User: The target is a DUF1048 domain-containing protein from Bacillota.

Target sequence: MFKWYKKYREEKRDYKLYKKRIAALPEDYKTAMKAIETYLWNFAKGAGMFEILKNVLEMFENAAADNLELKAVIGDDLAEFADNLLNEYPEETWMDKQRTKLRDSIK

Starting antibody Fv, with its heavy chain (HC) and light chain (LC) each numbered sequentially: VH: QVQLQESGPGLVAPSQSLSITCTVSGFSLIAFQDNWVRQPPGKGLEWLGMIGIFGKLAYNSALKSRLSISKDNSKSQVFLKMNSLHTDDTARYYCARMYSRRMPYWGQGTTVTVSS VL: DIVLTQSPASLSASVGETVTITCRASGNIYSYLAWYQQKQGKSPQLLVYYASRLADGVPSRFSGSGSGTQYSLKINSLQPDDFGSYYCQHTFSRPYTFGGGTKLEIK

Folding the sequences together gives this model.
Amino acid sequence: MFKWYKKYREEKRDYKLYKKRIAALPEDYKTAMKAIETYLWNFAKGAGMFEILKNVLEMFENAAADNLELKAVIGDDLAEFADNLLNEYPEETWMDKQRTKLRDSIK
Amino acid sequence: QVQLQESGPGLVAPSQSLSITCTVSGFSLIAFQDNWVRQPPGKGLEWLGMIGIFGKLAYNSALKSRLSISKDNSKSQVFLKMNSLHTDDTARYYCARMYSRRMPYWGQGTTVTVSS
Amino acid sequence: DIVLTQSPASLSASVGETVTITCRASGNIYSYLAWYQQKQGKSPQLLVYYASRLADGVPSRFSGSGSGTQYSLKINSLQPDDFGSYYCQHTFSRPYTFGGGTKLEIK
């Protein structure tokens, strides 16, 4: 009981900090981060997607601190960038089996 | 212009380890998966493993127990280590950058000879 | 693990001919198939990805096709510069295995 309560409080603190960190990004980075968040959560199997999103946020923060243009991080196609992330973590999504079934429906 | 350069030991004795460094430069995009591929003399390409954008690892199933891949983003370097070398590990070793399920960028490769 | 079987293992053809190289997968790879060209003493170069899309700078006389477990690379109007080895690779699931290769000799 004490252990689960401590974990619950840590998770809520992490999420609050995550939202504050997004709000502190430059406007173009912030817009991209929010779009990626919305897109990736559509595929999320569980809490593991949050770790991926925290890693993207850290990447954006470091790039912004280095005065890199957003395009240097995400390239020309934000959807391709996001799909590249999803393809690296098939275990964190439940839609991979559904996509496979859809593709198989057309010989 | 984008470049990948492998640097390795050249000649290594059996049962020892090899370490190869891939130094990456000239890329404006930073979100890549980095792969290691080898080619024994006169033979085909063999995928060894990869390290993902955030450090996720995957290895060739047959070689997994002997392989270790890591990277240092601050130095733009990717590392391959292989333990317990056999003469069959003699090959040209390449690093290659993957984006969106394809590998458009390859180094020139470095030859490692495993011989007593 | 998915095994890729290329055929033929070697091929001789004259300049101006059209050749086709095949790659068969041991399981469905859903068009996540790339083709590489390797000239003697050089690194591999990406020709085709997603089964049928040409990489930047690749001449249109190269074309890829296929789906499911059966894939092909077609080279129209062979040029002397097309001499070398050709490899297929799948990127559907790890490990990202290569085919055994096809050596193309111009004669």

Reply: All structures and outcomes here are computed predictions, plausible but not verified by measurement.

User: The first trial makes HC L29I and HC G52I. What happens?

Reply: The pair is far inferior to the start by the score. Originally, HC Leu29 rests against target Val73 and Ile74, and HC Gly52 grazes target Glu88. The edited antibody cannot be placed reliably on the target. There may be little room for a side chain at HC position 52, but either edit could be responsible. The start remains the working design.

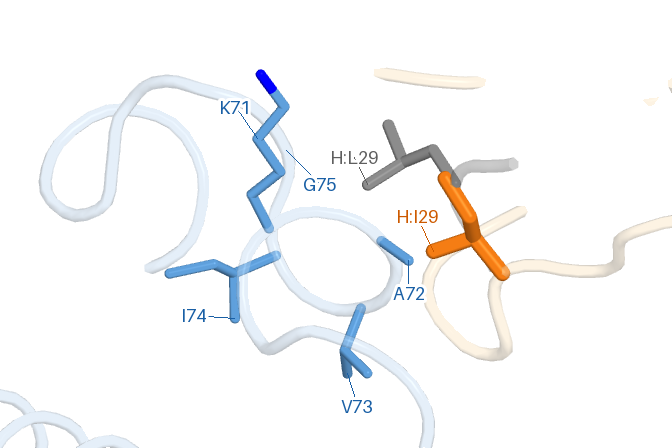
HC L29I beside target Lys71 to Gly75, with the old side chain gray, the new one orange and target residues blue. These views use one predicted model apiece and draw its polar contacts as dashes; a bond that most other predictions lack is treated as absent in the text.

User: What about HC I53V?

Reply: By the score it is far superior, and it becomes the working design. In the second HC loop, Ile53 hydrogen-bonds through its backbone to target Glu88. Valine keeps that bond and also packs against target Leu85 and Glu88, while HC Gln33 gains packing on Glu88. Being one carbon smaller probably lets it settle against the helix. The gain comes despite HC Phe54 losing contact with target Tyr89, and LC Tyr30 losing its packing on target Arg103 and its bond to Asp104.

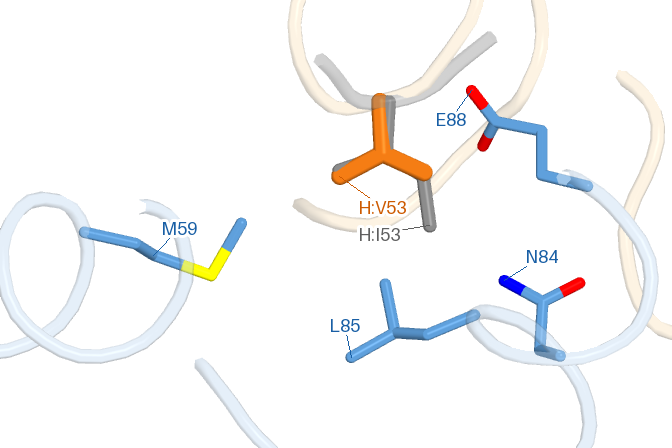
HC I53V with target Met59, Asn84, Leu85 and Glu88.

User: How do HC Q33H and LC F92R fare together?

Reply: They are inferior by the score and are dropped. HC Gln33 bonds to and lies against target Glu88; histidine keeps the packing but bonds to target Asn84 instead. LC Arg92 forms a salt bridge with target Asp96, where phenylalanine has no stable contact. Elsewhere, HC Lys56 and Ser100 each lose a hydrogen bond, while HC Phe54 and Gly55 gain backbone bonds to target Glu88. The two edits' effects cannot be separated.

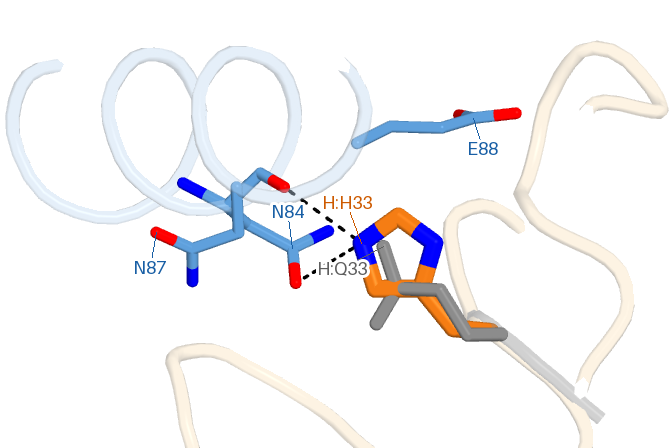
HC Q33H with target Asn84, Asn87 and Glu88.

User: What does HC A58S do?

Reply: It gives a design that is superior by the score, and is carried forward. Neither alanine nor serine at this second-loop position keeps contact with the target, so the contacts do not explain the gain.

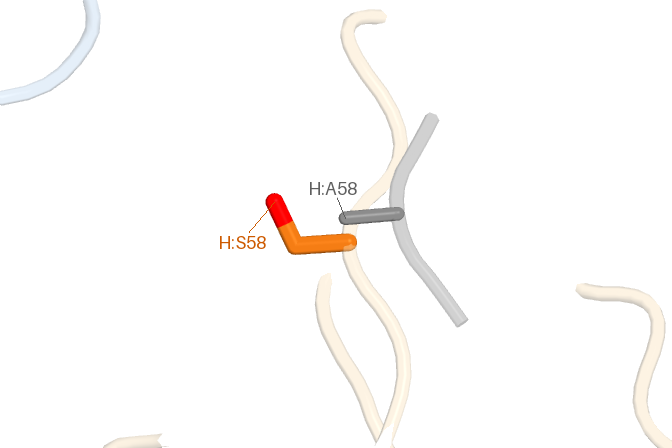
HC A58S, with no target residue near enough to draw.

User: And LC Y30L?

Reply: It is about level by the score, so the working design stands. Tyr30, in the first LC loop, now only brushes target Arg103, and leucine makes no lasting contact. The ring seems to contribute little.

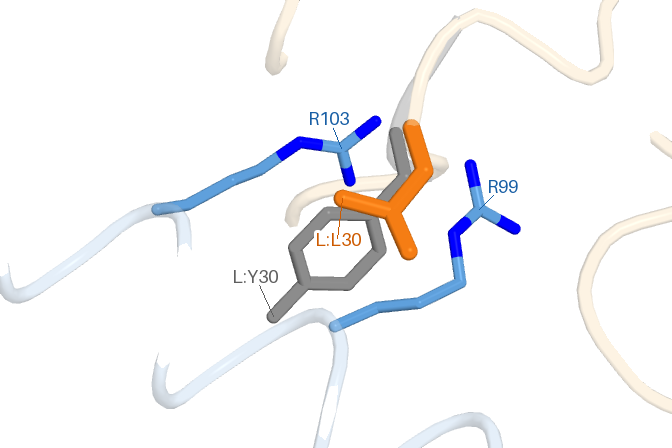
LC Y30L with target Arg99 and Arg103.

User: How does HC Y99H turn out?

Reply: Histidine is far inferior by the score and is not kept. Tyr99, in the third HC loop, lies against target Glu80 and Asn84, whereas the smaller ring has no stable contact. HC Ala31 and Ser100 also lose backbone bonds to target Asn84, and HC Val53 leaves target Leu85, although HC Ile30 gains a backbone bond to target Ala72. Tyrosine may help seat several loops on this helix.

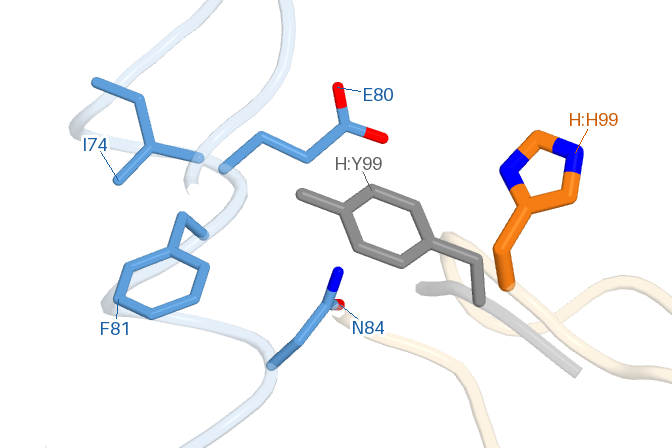
HC Y99H with target Ile74, Glu80, Phe81 and Asn84.

User: What comes of LC Y30N with LC R94I?

Reply: This combination is superior by the score, and both edits enter the working design. LC position 30 trades a glancing contact with target Arg103 for one with Thr100. In the third LC loop, Arg94 bonds to the backbone of target Glu88, while isoleucine makes no steady contact. These changes do not account for the improvement, and neither edit can be credited alone.

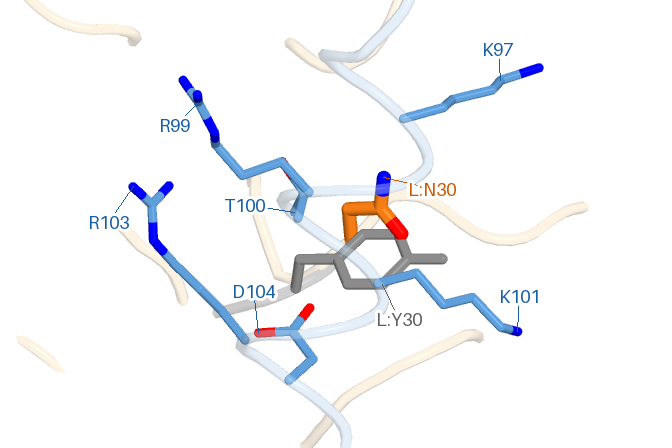
LC Y30N with target residues including Thr100, Arg103 and Asp104.

User: What is the effect of HC Q33W?

Reply: The result is far inferior by the score, so glutamine stays. Gln33, in the first HC loop, hydrogen-bonds to target Asn84 and Glu88. Tryptophan keeps a bond to Glu88 and presses against target Phe81 and Asn84, but the antibody shifts. The first loop gains contacts around target Leu68, Ala72 and Val73, while HC Ala31 loses its bond to target Asn84 and HC Val53 loses its packing on target Leu85 and its bond to Glu88. The bulky ring probably displaces its neighbours.

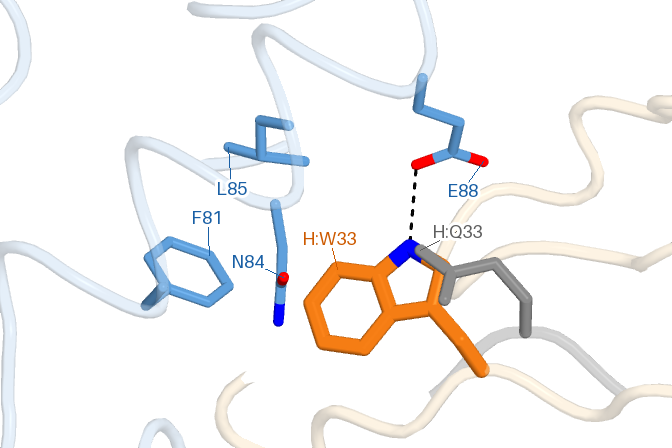
HC Q33W with target Phe81, Asn84, Leu85 and Glu88.

User: How about HC F54L?

Reply: By the score, leucine is far inferior, and it is discarded. Both side chains nestle among target Asn55, Val56, Met59 and Leu85. Elsewhere, HC Val53 gains contact with target Met59, and HC Tyr99 loses a hydrogen bond it makes to the target Phe81 backbone in the working design. Since the partners at HC position 54 are unchanged, a reasonable guess is that a broad, flat ring fills this largely hydrophobic patch better.

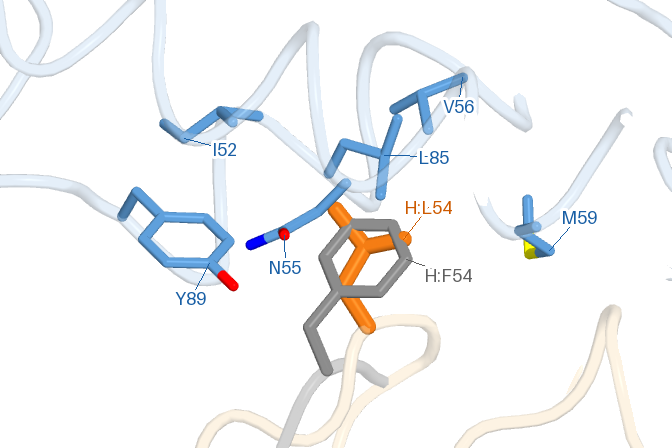
HC F54L with target Ile52, Asn55, Val56, Met59, Leu85 and Tyr89.

User: What happens with HC I30V and HC Y99I?

Reply: Together they are far inferior by the score, and neither is kept. HC Val30 preserves isoleucine's packing on target Met59 and Val73 and adds a backbone bond with Val73. HC Ile99 only skims target Asn84, giving up tyrosine's packing and its bond to target Phe81. That loss is the likelier cause, though this trial does not isolate it.

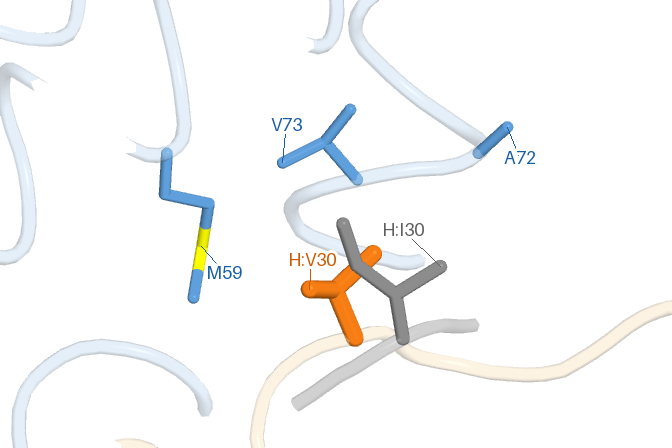
HC I30V with target Met59, Ala72 and Val73.

User: And HC Y99T on its own?

Reply: Threonine is far inferior by the score, so tyrosine remains. Packing on target Glu80 and Asn84 and the bond to the Phe81 backbone all disappear. Threonine has a hydroxyl too, but presumably lacks the reach and surface of tyrosine.

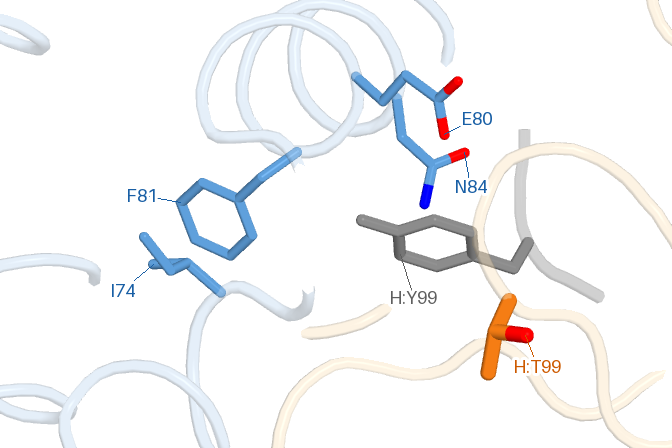
HC Y99T with target Ile74, Glu80, Phe81 and Asn84.

User: What do HC V53Q and HC F54W give?

Reply: A design that is far inferior by the score and is set aside. HC Val53 sits against target Leu85 and Glu88, with HC Phe54 in the adjoining hydrophobic patch. After the edits, no arrangement is trustworthy enough to read contacts from. A longer polar side chain beside a larger ring may fit poorly, but their shares are unknown.

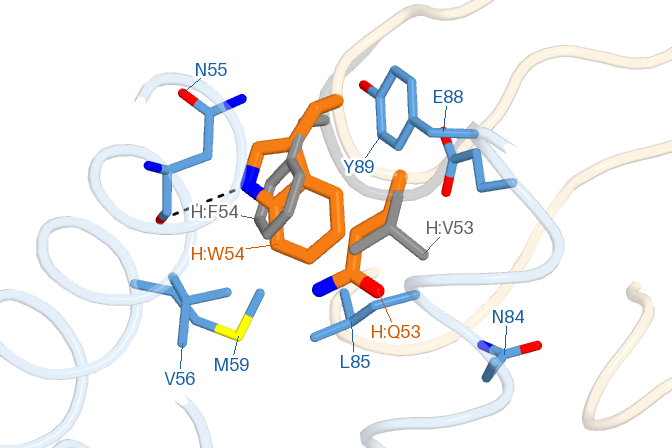
HC V53Q and HC F54W with target residues including Val56, Met59, Leu85 and Glu88.

User: How does HC V53L compare?

Reply: It is inferior to the working design by the score, and valine stays. Leucine retains the backbone bond to target Glu88 but packs against Met59 and Phe81 instead of Leu85 and Glu88. The antibody shifts: among other changes, HC Ala31 loses its bond to target Asn84, and HC Tyr99 trades target Glu80 for Gly75. With isoleucine also behind valine, compact size appears to matter here.

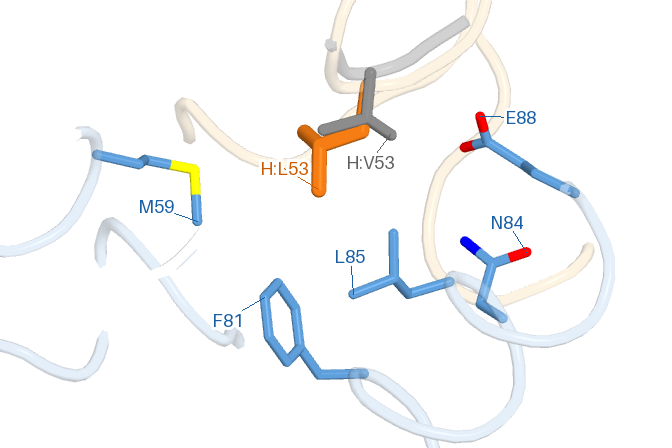
HC V53L with target Met59, Phe81, Asn84, Leu85 and Glu88.

User: What about HC K56R?

Reply: The two are roughly equal by the score, and lysine is retained. Each bonds to the backbone of target Glu88, leans on Tyr89 and forms a salt bridge with Glu91. Either long, positive side chain seems to serve.

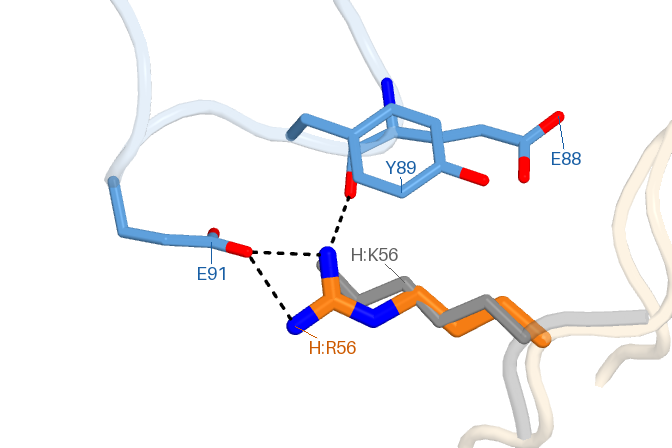
HC K56R with target Glu88, Tyr89 and Glu91.

User: How do HC G52L and HC Y99I perform?

Reply: The pair is far inferior by the score and is dropped. In the working design, HC Gly52 just reaches target Glu88, and HC Tyr99 engages target Glu80, Phe81 and Asn84. The variant has no dependable placement. Both trials that enlarge HC Gly52 end this way, which suggests crowding, although each includes another edit.

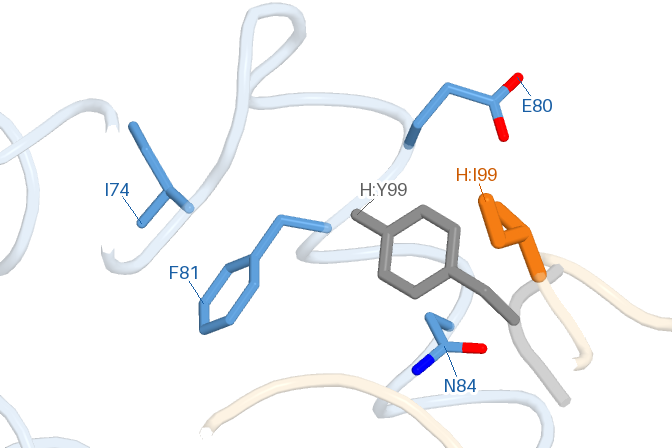
HC Y99I with target Ile74, Glu80, Phe81 and Asn84.

User: What does LC N30D change?

Reply: By the score it is essentially a tie, so asparagine stays. LC Asn30 lightly touches target Thr100, while aspartate forms a salt bridge with target Arg99. A charge pair at the rim may gain little because water competes for both partners.

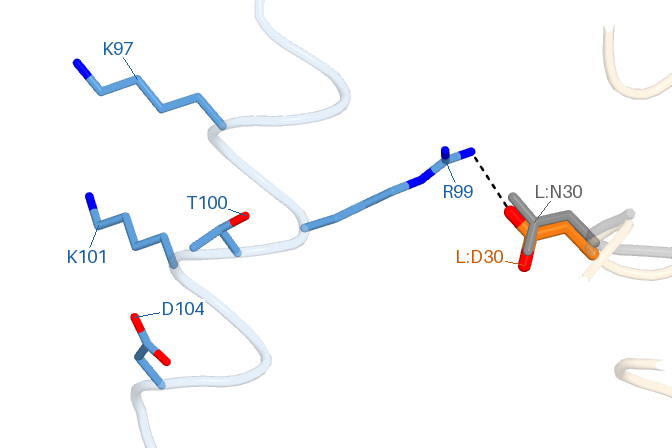
LC N30D with target residues including Arg99 and Thr100.

User: And HC R102Y with LC Y32D?

Reply: This variant is inferior by the score and is not adopted. HC Arg102 forms a salt bridge with target Glu80, whereas tyrosine finds no stable partner. LC Asp32 pairs with target Arg99, where LC Tyr32 has no lasting contact. HC Gln33 also loses its bond to target Asn84, and HC Val53 and Ser100 lose some packing. The new bridge may not repay these central losses, though the edits are not tested separately.

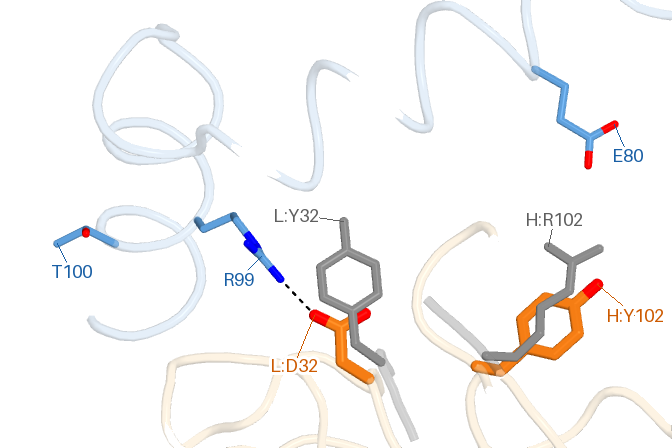
HC R102Y and LC Y32D with target Glu80, Arg99 and Thr100.

User: Which design is best overall?

Reply: The working design carrying HC I53V, HC A58S, LC Y30N and LC R94I. It is far superior to the start by the score, and its interface is predicted with confidence.

Its sequence: VH: QVQLQESGPGLVAPSQSLSITCTVSGFSLIAFQDNWVRQPPGKGLEWLGMIGVFGKLSYNSALKSRLSISKDNSKSQVFLKMNSLHTDDTARYYCARMYSRRMPYWGQGTTVTVSS VL: DIVLTQSPASLSASVGETVTITCRASGNINSYLAWYQQKQGKSPQLLVYYASRLADGVPSRFSGSGSGTQYSLKINSLQPDDFGSYYCQHTFSIPYTFGGGTKLEIK

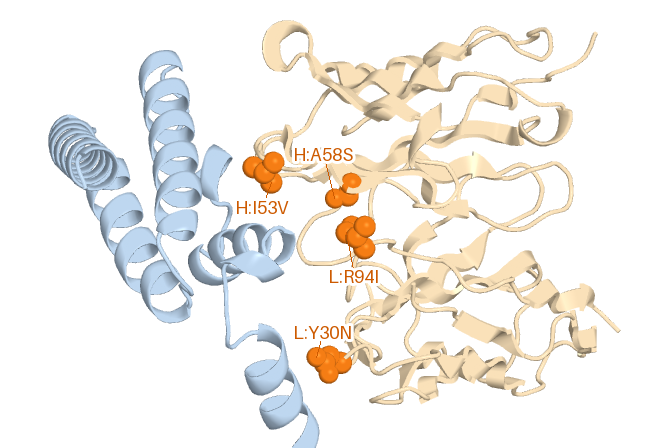
The whole final complex, with the target pale blue, the binder pale orange and side chains that differ from the start as orange spheres.

User: What does this target want from a binder?

Reply: The predictions favor an interface carried by the HC loops. On the hydrophobic side, HC Leu29, Ile30 and Ala31 cover target Ile74, Val73, Met59 and Phe81. A compact valine suits HC position 53, against target Leu85 and Glu88, and phenylalanine suits HC position 54, against target Asn55, Val56, Met59 and Leu85.

On the polar side, they favor HC Gln33 bonding to target Asn84 and Glu88, and HC Tyr99 lying along target Glu80 and Asn84. HC Ser100 and Arg101 add hydrogen bonds to target Glu80, Asn84 and Asn87. Positive side chains meet the acidic residues: lysine or arginine at HC position 56 for target Glu91, and probably HC Arg102 for target Glu80. HC Ser58 and the LC Asn30 and Ile94 pair are favored without a clear contact explanation, and LC position 30 tolerates variety.

The predictions argue against shrinking HC Tyr99 or Phe54, enlarging HC Gln33 or Val53 and, less certainly, replacing HC Gly52 with something bulky. They give no support for trading central HC contacts for extra LC salt bridges at the rim.